The target is the DNA mismatch endonuclease Vsr from Acidisoma cellulosilyticum.

Target sequence: MAAIRTGNTKPELAVRRALHARGFRYRLHVKALPGTPDLVMPGRRVAVFVHGCFWHGCLKCDRGIRRPKENAEFWAKKLTQNQARDSRNVVDLQALGWRVVTFWECDTRSKEKLESAIDGLQTFVRV

Starting nanobody, numbered sequentially along the chain: QVQLVESGGGLVQAGGSLRLSCAASGRTFSLIVMGWFRQAPGKEREFVAAIDVVTGSTYYADSVKGRFTISRDNAKNTVYLQMNSLKPEDTAVYYCAAKRTALNVFRPEDFDYWGQGTQVTVSS

Backbone model:
Amino acid sequence: MAAIRTGNTKPELAVRRALHARGFRYRLHVKALPGTPDLVMPGRRVAVFVHGCFWHGCLKCDRGIRRPKENAEFWAKKLTQNQARDSRNVVDLQALGWRVVTFWECDTRSKEKLESAIDGLQTFVRV
Amino acid sequence: QVQLVESGGGLVQAGGSLRLSCAASGRTFSLIVMGWFRQAPGKEREFVAAIDVVTGSTYYADSVKGRFTISRDNAKNTVYLQMNSLKPEDTAVYYCAAKRTALNVFRPEDFDYWGQGTQVTVSS
């Protein structure tokens, strides 16, 4: 029940599909790990989060940068809480020996950006 | 344990271009974000641009958007800052910086490793 509720989002599925096409082996939604990463590669101790740009405050696209004017105080507090939780999860994962990679929703919308990000991940995990 | 070495700085006329390079060596496998800060005389060190060296995600300060482009060559563990349409206000020492987290925080204290800096001077 302490599990993170964000499974199977469209951006997450796009990342998983691209990884599967490349022959990556991974496990999904490992609840024992801080933040319940969207996927993990245990043999390389890599944890991957796929963040929605609005919910996690992407700093490079309009969905993350533009904030609602209606109920602005509520949404600002929600974003601050999400970002604080994101930070704690990364710190906790690193303390357990995990390397943490983040994909942003906006990076999964372009085939070229997604494939480039997956290329980078492939190189990163081989270390 | 990680060394960052900048190059490419110099003197250029306003409107001109420069390309900075930052080569990382040592235990680079743990680096997630590399980027650039700058510090003009009498001012605080400020964020310029950063790149997630795994996914390729890029981030820019508002003052440089559209003029500067950050990129990476994974084979060389090198990050580049292409600076176009340079203005006198861009004059500063530019520092390469790197950190082990992909968190959306780009203050100087959020970065674990720093280069020695390279001077960029833009004449009017």
């Amino acid at each position: 029940m302490a599990a993170i509720r964000t499974g199977n989002t469209k951006p997450e599925l796009a990342v998983r599909r691209a990884l599967h096409a490349r022959g990556f082996r991974y496990r999904l939604h490992v609840k024992a790990l801080p933040g319940t990463p969207d996927l993990v590669m245990p043999g390389r101790r890599v944890a991957v989060f796929v963040h929605g740009c609005f919910w996690h405050g992407c700093l490079k696209c309009d969905r993350g940068i533009r904030r609602p004017k209606e109920n602005a105080e509520f949404w600002a507090k929600k974003l601050t809480q999400n970002q604080a939780r994101d930070s704690r999860n990364v710190v906790d994962l690193q303390a357990l020996g995990w390397r943490v990679v983040t994909f942003w929703e906006c990076d999964t919308r372009s085939k070229e950006k997604l494939e480039s990000a997956i290329d980078g991940l492939q190189t990163f995990v081989r270390v | 344990q990680v060394q960052l070495v900048e190059s490419g700085g110099g003197l250029v006329q306003a409107g001109g271009s420069l390309r900075l390079s930052c080569a990382a060596s040592g235990r680079t496998f743990s680096l997630i974000v590399m980027g650039w800060f700058r510090q003009a005389p009498g001012k605080e060190r400020e964020f310029v641009a950063a790149i997630d060296v795994v996914t390729g995600s890029t981030y820019y300060a508002d003052s440089v958007k559209g003029r500067f482009t950050i990129s990476r060559d994974n084979a060389k563990n090198t990050v580049y800052l292409q600076m176009n349409s340079l203005k006198p206000e861009d004059t500063a020492v530019y520092y390469c910086a790197a950190k082990r987290t992909a968190l959306n925080v780009f203050r100087p204290e959020d970065f674990d490793y720093w280069g020695q800096g390279t001077q960029v001077t833009v004449s009017s």

All structures and outcomes here are computed predictions, and none has been tested in the laboratory.

## Design 1

Q: In the binder's CDR1, I32 rests against the target's F124. What follows from I to V at position 32?

A: The replacement is predicted to be strongly deleterious, with no reliable binding pose. Valine is one carbon shorter and may cover the aromatic ring less well here. The starting design remains the current lead.

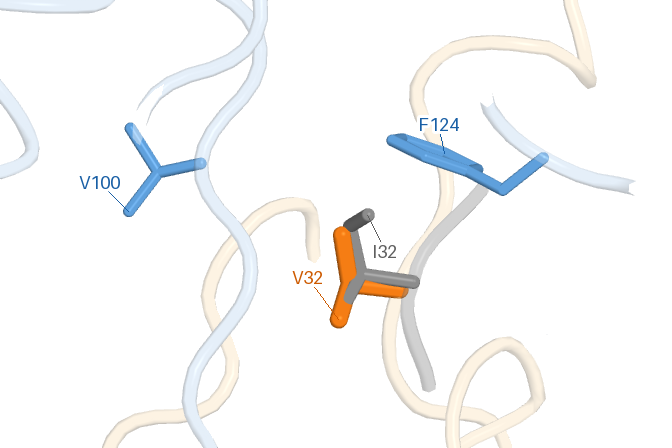
I to V at position 32 near V100 and F124, with the old side chain gray, the new one orange and target residues blue. Throughout, dashed lines are the polar contacts of just the one model drawn; the text goes by what most predictions agree on, which may be fewer bonds.

## Design 2

Q: S57 in CDR2 lies against the target's K60 and hydrogen-bonds to its D107. How does S to T at position 57 fare?

A: The modelled interface deteriorates sharply, and its arrangement becomes uncertain. Threonine keeps the hydroxyl, but branching so near the backbone may turn it away from D107. Serine stays.

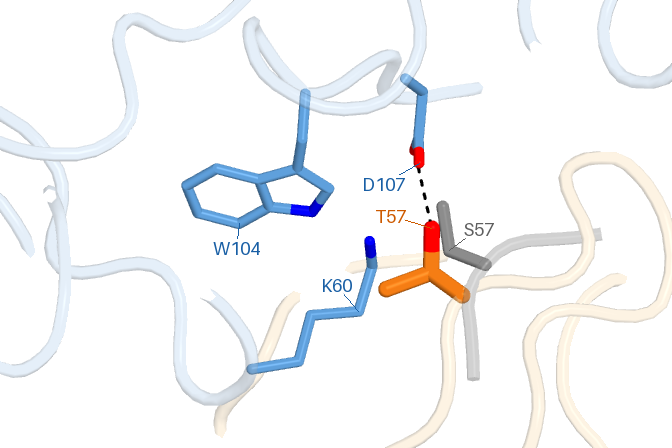
S to T at position 57, beside target K60, W104 and D107.

## Design 3

Q: Binder T55 touches target F103, S57 meets K60 and D107, T101 touches V90, and F106 touches L59. What comes of T to S at position 55, S to Y at 57, T to H at 101 and F to L at 106?

A: A large predicted loss, without a dependable pose. Two contacting side chains shrink and two become rings, so lost packing and crowding are both plausible. None is kept.

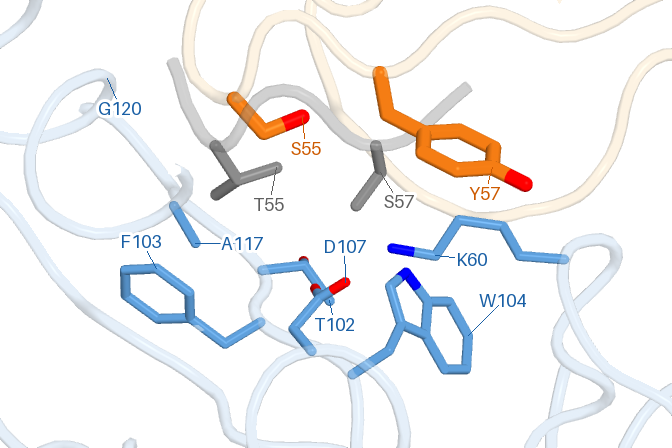
T to S at position 55 and S to Y at 57, with target K60, F103 and D107.

## Design 4

Q: The binder's F29 hydrogen-bonds through its backbone to target R99, S30 has no steady contact, I32 touches F124, and S57 meets K60 and D107. What about F to W at position 29, S to G at 30, I to V at 32 and S to R at 57?

A: The modelled interaction gets stronger, and this becomes the current lead. R57 forms a salt bridge with target D107 and lies against K60 and W104. W29 rests on R99, while G30 and V32 only graze the target. The backbone of binder T58 gains a hydrogen bond to K60, and binder Y59 loses one to W104.

The charge pair and the broader ring may offset V32, which was costly alone, but no single replacement can be credited.

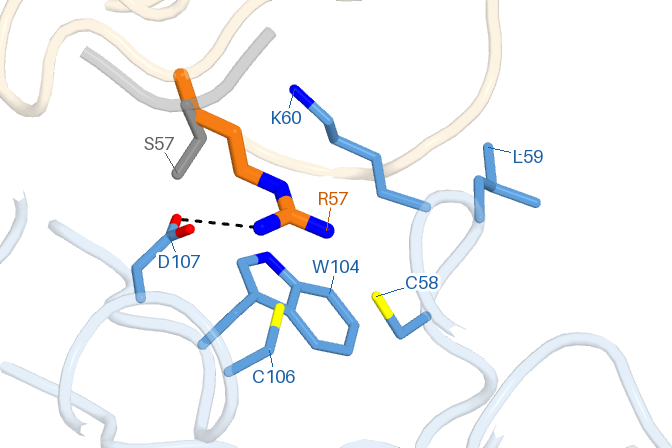
S to R at position 57, among target K60, W104 and D107.

## Design 5

Q: Binder W29 rests on target R99, R57 pairs with D107, and N104 in CDR3 touches L59 and W104. What is the effect of W to Y at position 29, R to N at 57 and N to L at 104?

A: The set is predicted to be highly deleterious and is dropped. No trustworthy pose emerges. Asparagine cannot form the salt bridge, though the smaller ring at 29 or the lost amide at 104 could also matter.

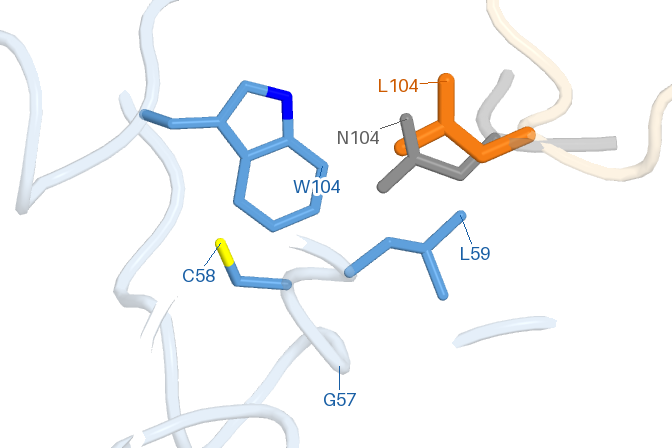
N to L at position 104, laid onto the earlier pose near target G57, L59 and W104.

## Design 6

Q: Binder N104 sits against the target's L59 and W104. What does N to Q at position 104 do by itself?

A: The modelled interface improves greatly, making this the current lead. Q104 hydrogen-bonds to the backbone of target G57 and L59 and nestles against C58, L59 and W104. One extra methylene probably brings the amide within good reach of this loop. Elsewhere, binder T58 adds a hydrogen bond to K60, and binder F106 leaves L59.

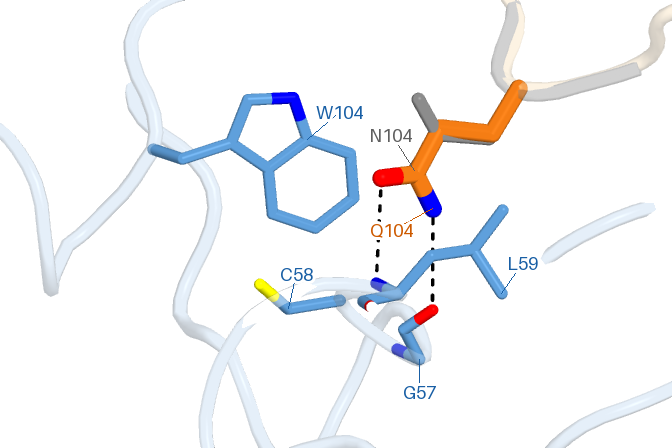
N to Q at position 104, with target G57, C58, L59 and W104.

## Design 7

Q: Binder R57 lies along target K60 and W104 and pairs with D107. What happens with R to Q at position 57?

A: The modelled interaction gets much weaker, with no settled pose. Glutamine is polar but shorter and uncharged, which suggests that arginine's reach and charge matter beside D107. Arginine stays.

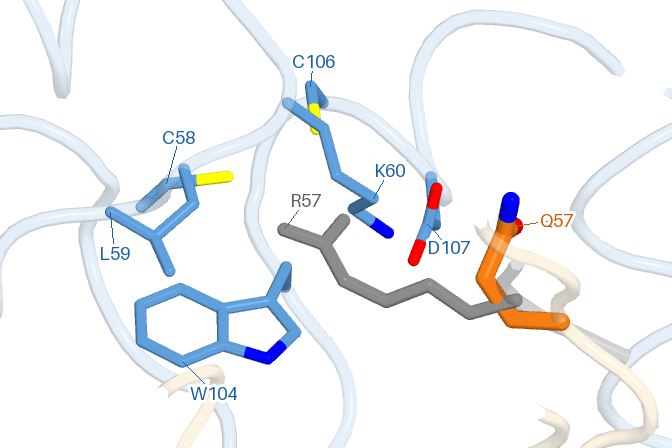
R to Q at position 57, near target K60, W104 and D107.

## Design 8

Q: In CDR3, T101 touches target V90, A102 grazes target T102, and Q104 bonds to the G57–L59 loop. How do T to F at position 101, A to Q at 102 and Q to M at 104 perform?

A: They bring a heavy predicted loss and are discarded. The pose is uncertain. Methionine lacks the amide that holds the loop, and the other two replacements may crowd the site.

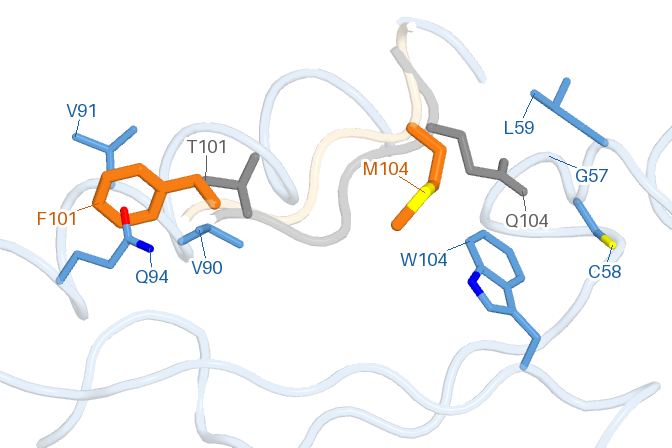
T to F at position 101 and Q to M at 104, overlaid on the earlier pose with target G57, L59 and V90.

## Design 9

Q: Binder T101 rests on V90 in a target helix. What results from T to S at position 101?

A: The replacement is predicted to be neutral, so the current lead stands. Serine only brushes V90 and Q94, while binder L103 picks up contact with V90, perhaps making up for the missing methyl group.

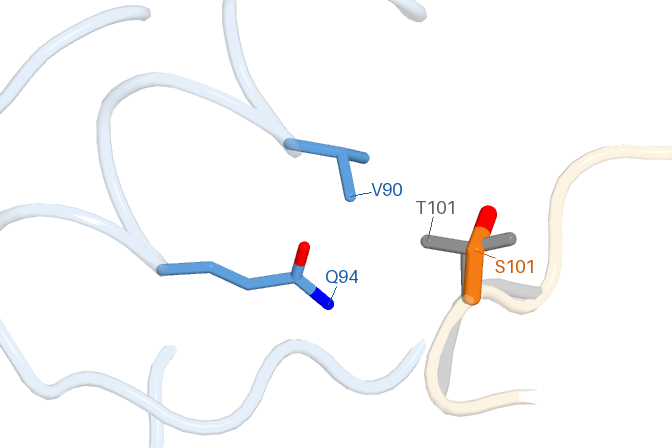
T to S at position 101, beside target V90 and Q94.

## Design 10

Q: Binder L31 grazes target F124, V32 rests on it, T58 hydrogen-bonds to K60, and Y59 touches L59 and K60. What follows from L to Y at position 31, V to D at 32, T to I at 58 and Y to L at 59?

A: The modelled interface deteriorates badly, leaving no credible pose, and all four are set aside. A charge beside the nonpolar F124 and the loss of the hydroxyl at 58 are likely contributors.

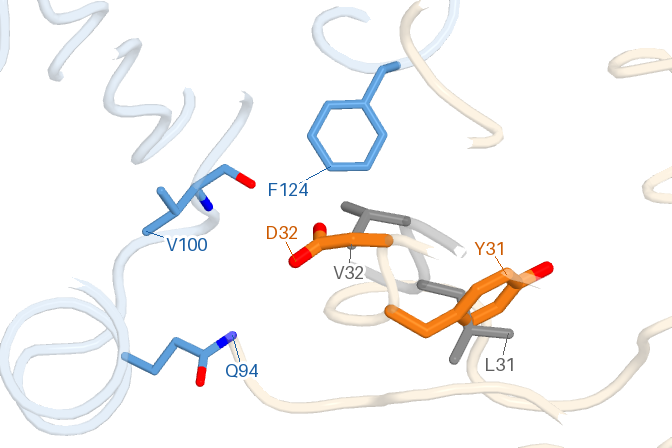
V to D at position 32 and L to Y at 31, placed on the earlier pose near target V100 and F124.

## Design 11

Q: D52 in CDR2 makes only slight contact with target T102. How does D to L at position 52 turn out?

A: It is predicted to be strongly deleterious, and the pose becomes unreliable. So light a contact does not explain this, although aspartate may help shape the binder's own loop. D52 stays.

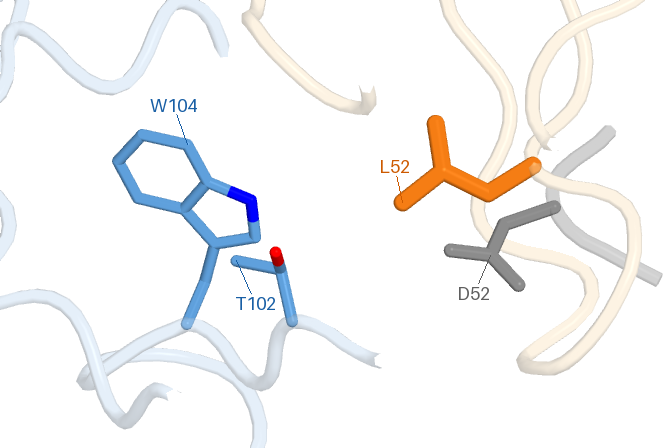
D to L at position 52, near target T102 and W104.

## Design 12

Q: Binder G30 brushes target R99 and F124, V32 touches F124, and Y59 touches L59 and K60. What comes of G to Y at position 30, V to W at 32 and Y to M at 59?

A: A large predicted loss, so the current lead is unchanged. W32 spreads over target R99, V100, V101 and F124, M59 keeps tyrosine's partners, and Y30 finds no steady partner. Binder F106 regains L59, but W29 loses its contact with V127 and T58 loses a hydrogen bond to K60. The added bulk may shift the binder away from more useful interactions.

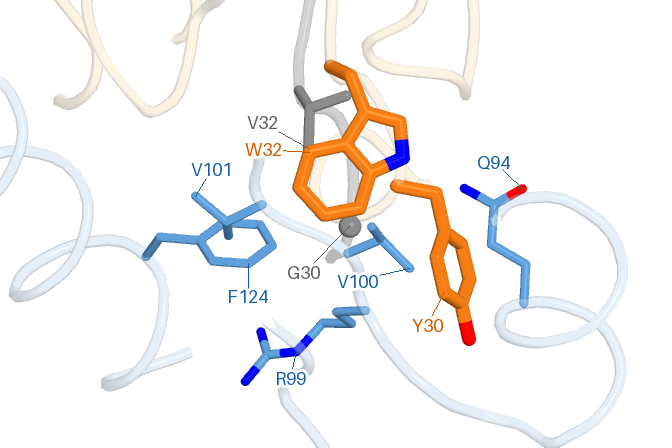
V to W at position 32 and G to Y at 30, with target R99, V101 and F124.

## Design 13

Q: Binder G30 and V32 sit by target F124, and R57 pairs with D107. What about G to I at position 30, V to Y at 32 and R to Y at 57?

A: The modelled interaction gets far weaker, and none is retained. No pose is dependable. Tyrosine removes the charge at 57, and CDR1 may again be too bulky.

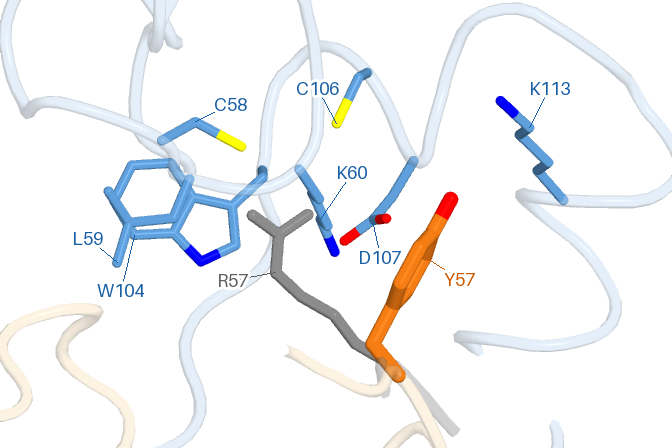
R to Y at position 57, among target K60, W104 and D107.

## Design 14

Q: Binder T101 contacts target V90. What is the effect of T to P at position 101?

A: The replacement is predicted to be deleterious, and threonine stays. Proline grazes V90 and Q94, and binder L103 gains V90, just as with serine. The contacts therefore do not explain the difference, which may come from proline's rigid backbone or missing hydroxyl.

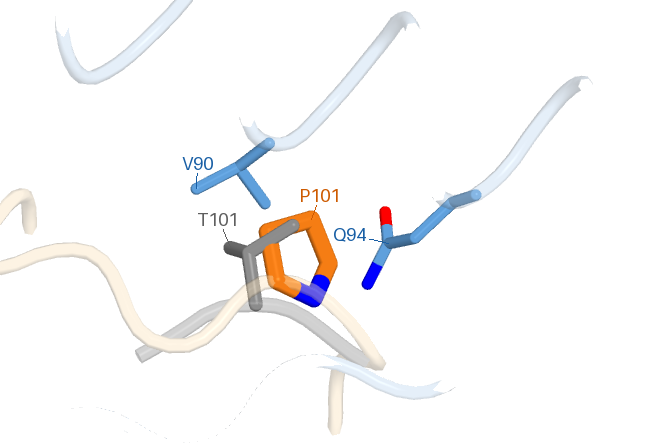
T to P at position 101, next to target V90 and Q94.

## Design 15

Q: Binder T55 now touches target A117, R57 pairs with D107, T58 bonds to K60, and Q104 bonds to G57 and L59. How do T to I at position 55, R to M at 57, T to E at 58 and Q to I at 104 fare?

A: The modelled interface deteriorates severely, with no convincing pose, and the set is dropped. Removing both the salt bridge and the loop-binding amide is a plausible cause.

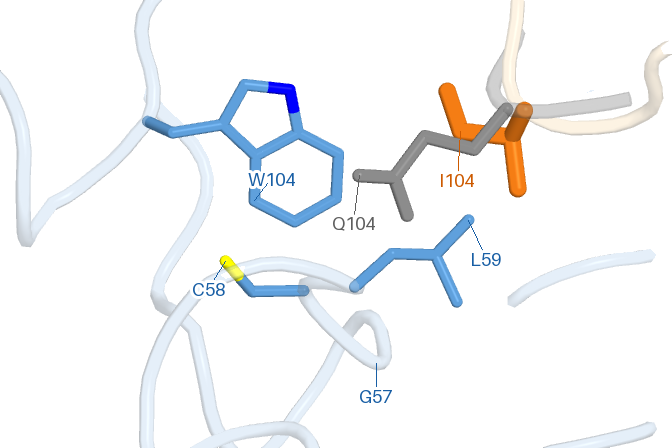
Q to I at position 104, superimposed on the earlier pose with target G57, L59 and W104.

## Design 16

Q: Binder V33 and V105 have no steady target contact, and R100 hydrogen-bonds through its backbone to target Q94. What happens with V to T at position 33, R to K at 100 and V to T at 105?

A: The combination is predicted to be beneficial and becomes the current lead. K100 keeps the backbone bond, and neither threonine makes steady contact with the target. The contacts do not account for the gain, which may arise within the binder's own loops.

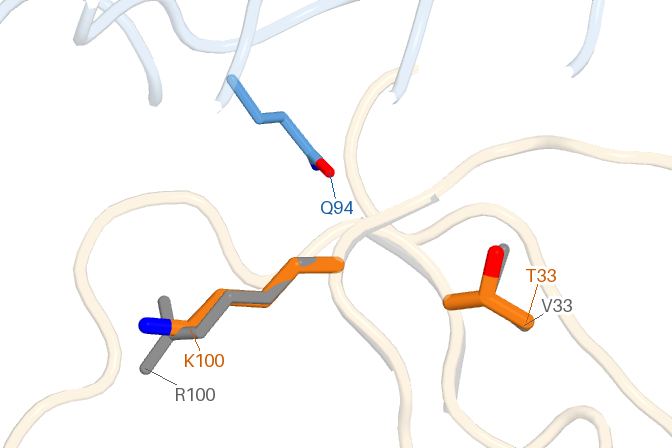
R to K at position 100 and V to T at 33, shown with target Q94.

## Design 17

Q: Binder W29 rests on target R45, R99 and V127 and hydrogen-bonds to the V127 backbone. R57 pairs with D107, and A102 grazes T102. What follows from W to G at position 29, R to S at 57 and A to S at 102?

A: The modelled interaction gets much weaker, and the current lead stands. G29 makes only a backbone hydrogen bond to R99. S57 touches K60 and hydrogen-bonds to D107, but the salt bridge and its W104 contact are gone. Binder T58 loses its bonds to K60, and Q104 its bond to G57. A new hydrogen bond from S102 to target T102 apparently cannot make up for all this.

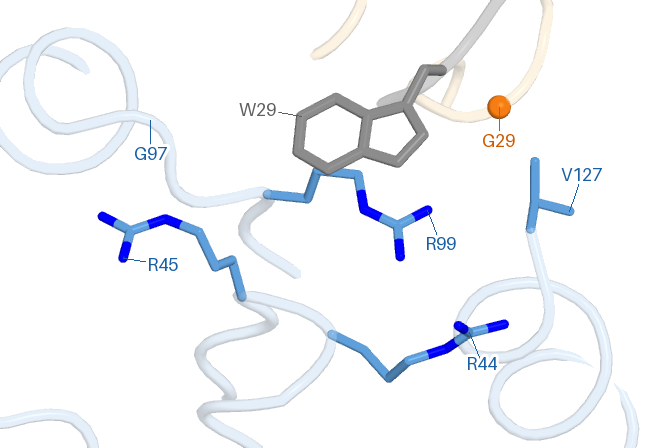
W to G at position 29, near target R45, R99 and V127.

## Design 18

Q: Binder R57 pairs with target D107, T101 touches V90, and Q104 bonds to G57 and L59. What results from R to W at position 57, T to H at 101 and Q to F at 104?

A: A steep predicted loss, with the pose left uncertain, so none is kept. The rings at 57 and 104 cannot reproduce the salt bridge or the amide's bonds, and any of the three may crowd the site.

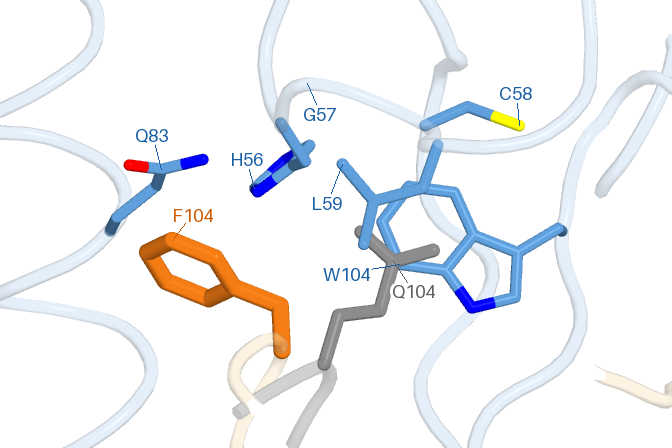
Q to F at position 104, laid onto the earlier pose beside target G57, L59 and W104.

## The best design and what the target favors

Design 16 is the best overall, with a confidently modelled interface and a large predicted gain over the start. It carries the replacements from designs 4, 6 and 16.

Final sequence: QVQLVESGGGLVQAGGSLRLSCAASGRTWGLVTMGWFRQAPGKEREFVAAIDVVTGRTYYADSVKGRFTISRDNAKNTVYLQMNSLKPEDTAVYYCAAKKTALQTFRPEDFDYWGQGTQVTVSS

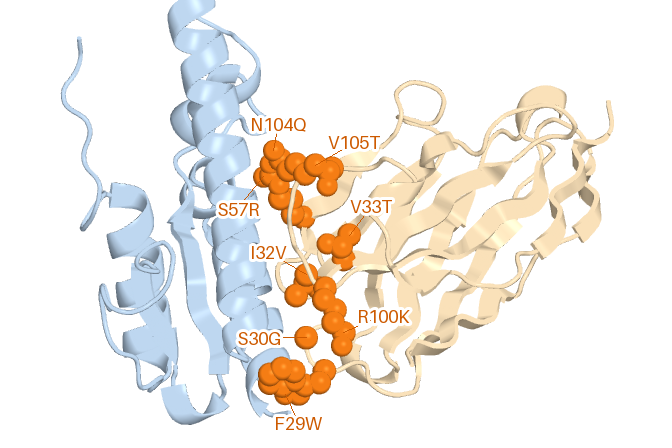
The final complex, with the target pale blue, the binder pale orange and side chains that differ from the start as orange spheres.

The predictions favor two polar anchors on the binder, each supported by a single replacement. Glutamine at 104 reaches the backbone of target G57 and L59, and arginine at 57 pairs with target D107. Beside them, binder T58 hydrogen-bonds to K60.

With less direct evidence, they favor tryptophan at 29 against target R45, R99 and V127, and modest nonpolar side chains at 32 and 54 against F124. Threonine or serine suits position 101 near V90, and aspartate is preferred to leucine at 52. T33, K100 and T105 are favored as a group.

The changes to avoid are removing the charge at 57 or the amide at 104, and placing proline at 101. Bulky residues at 30 and 32, or a charge facing F124, also look unfavorable, although these appear only alongside other replacements.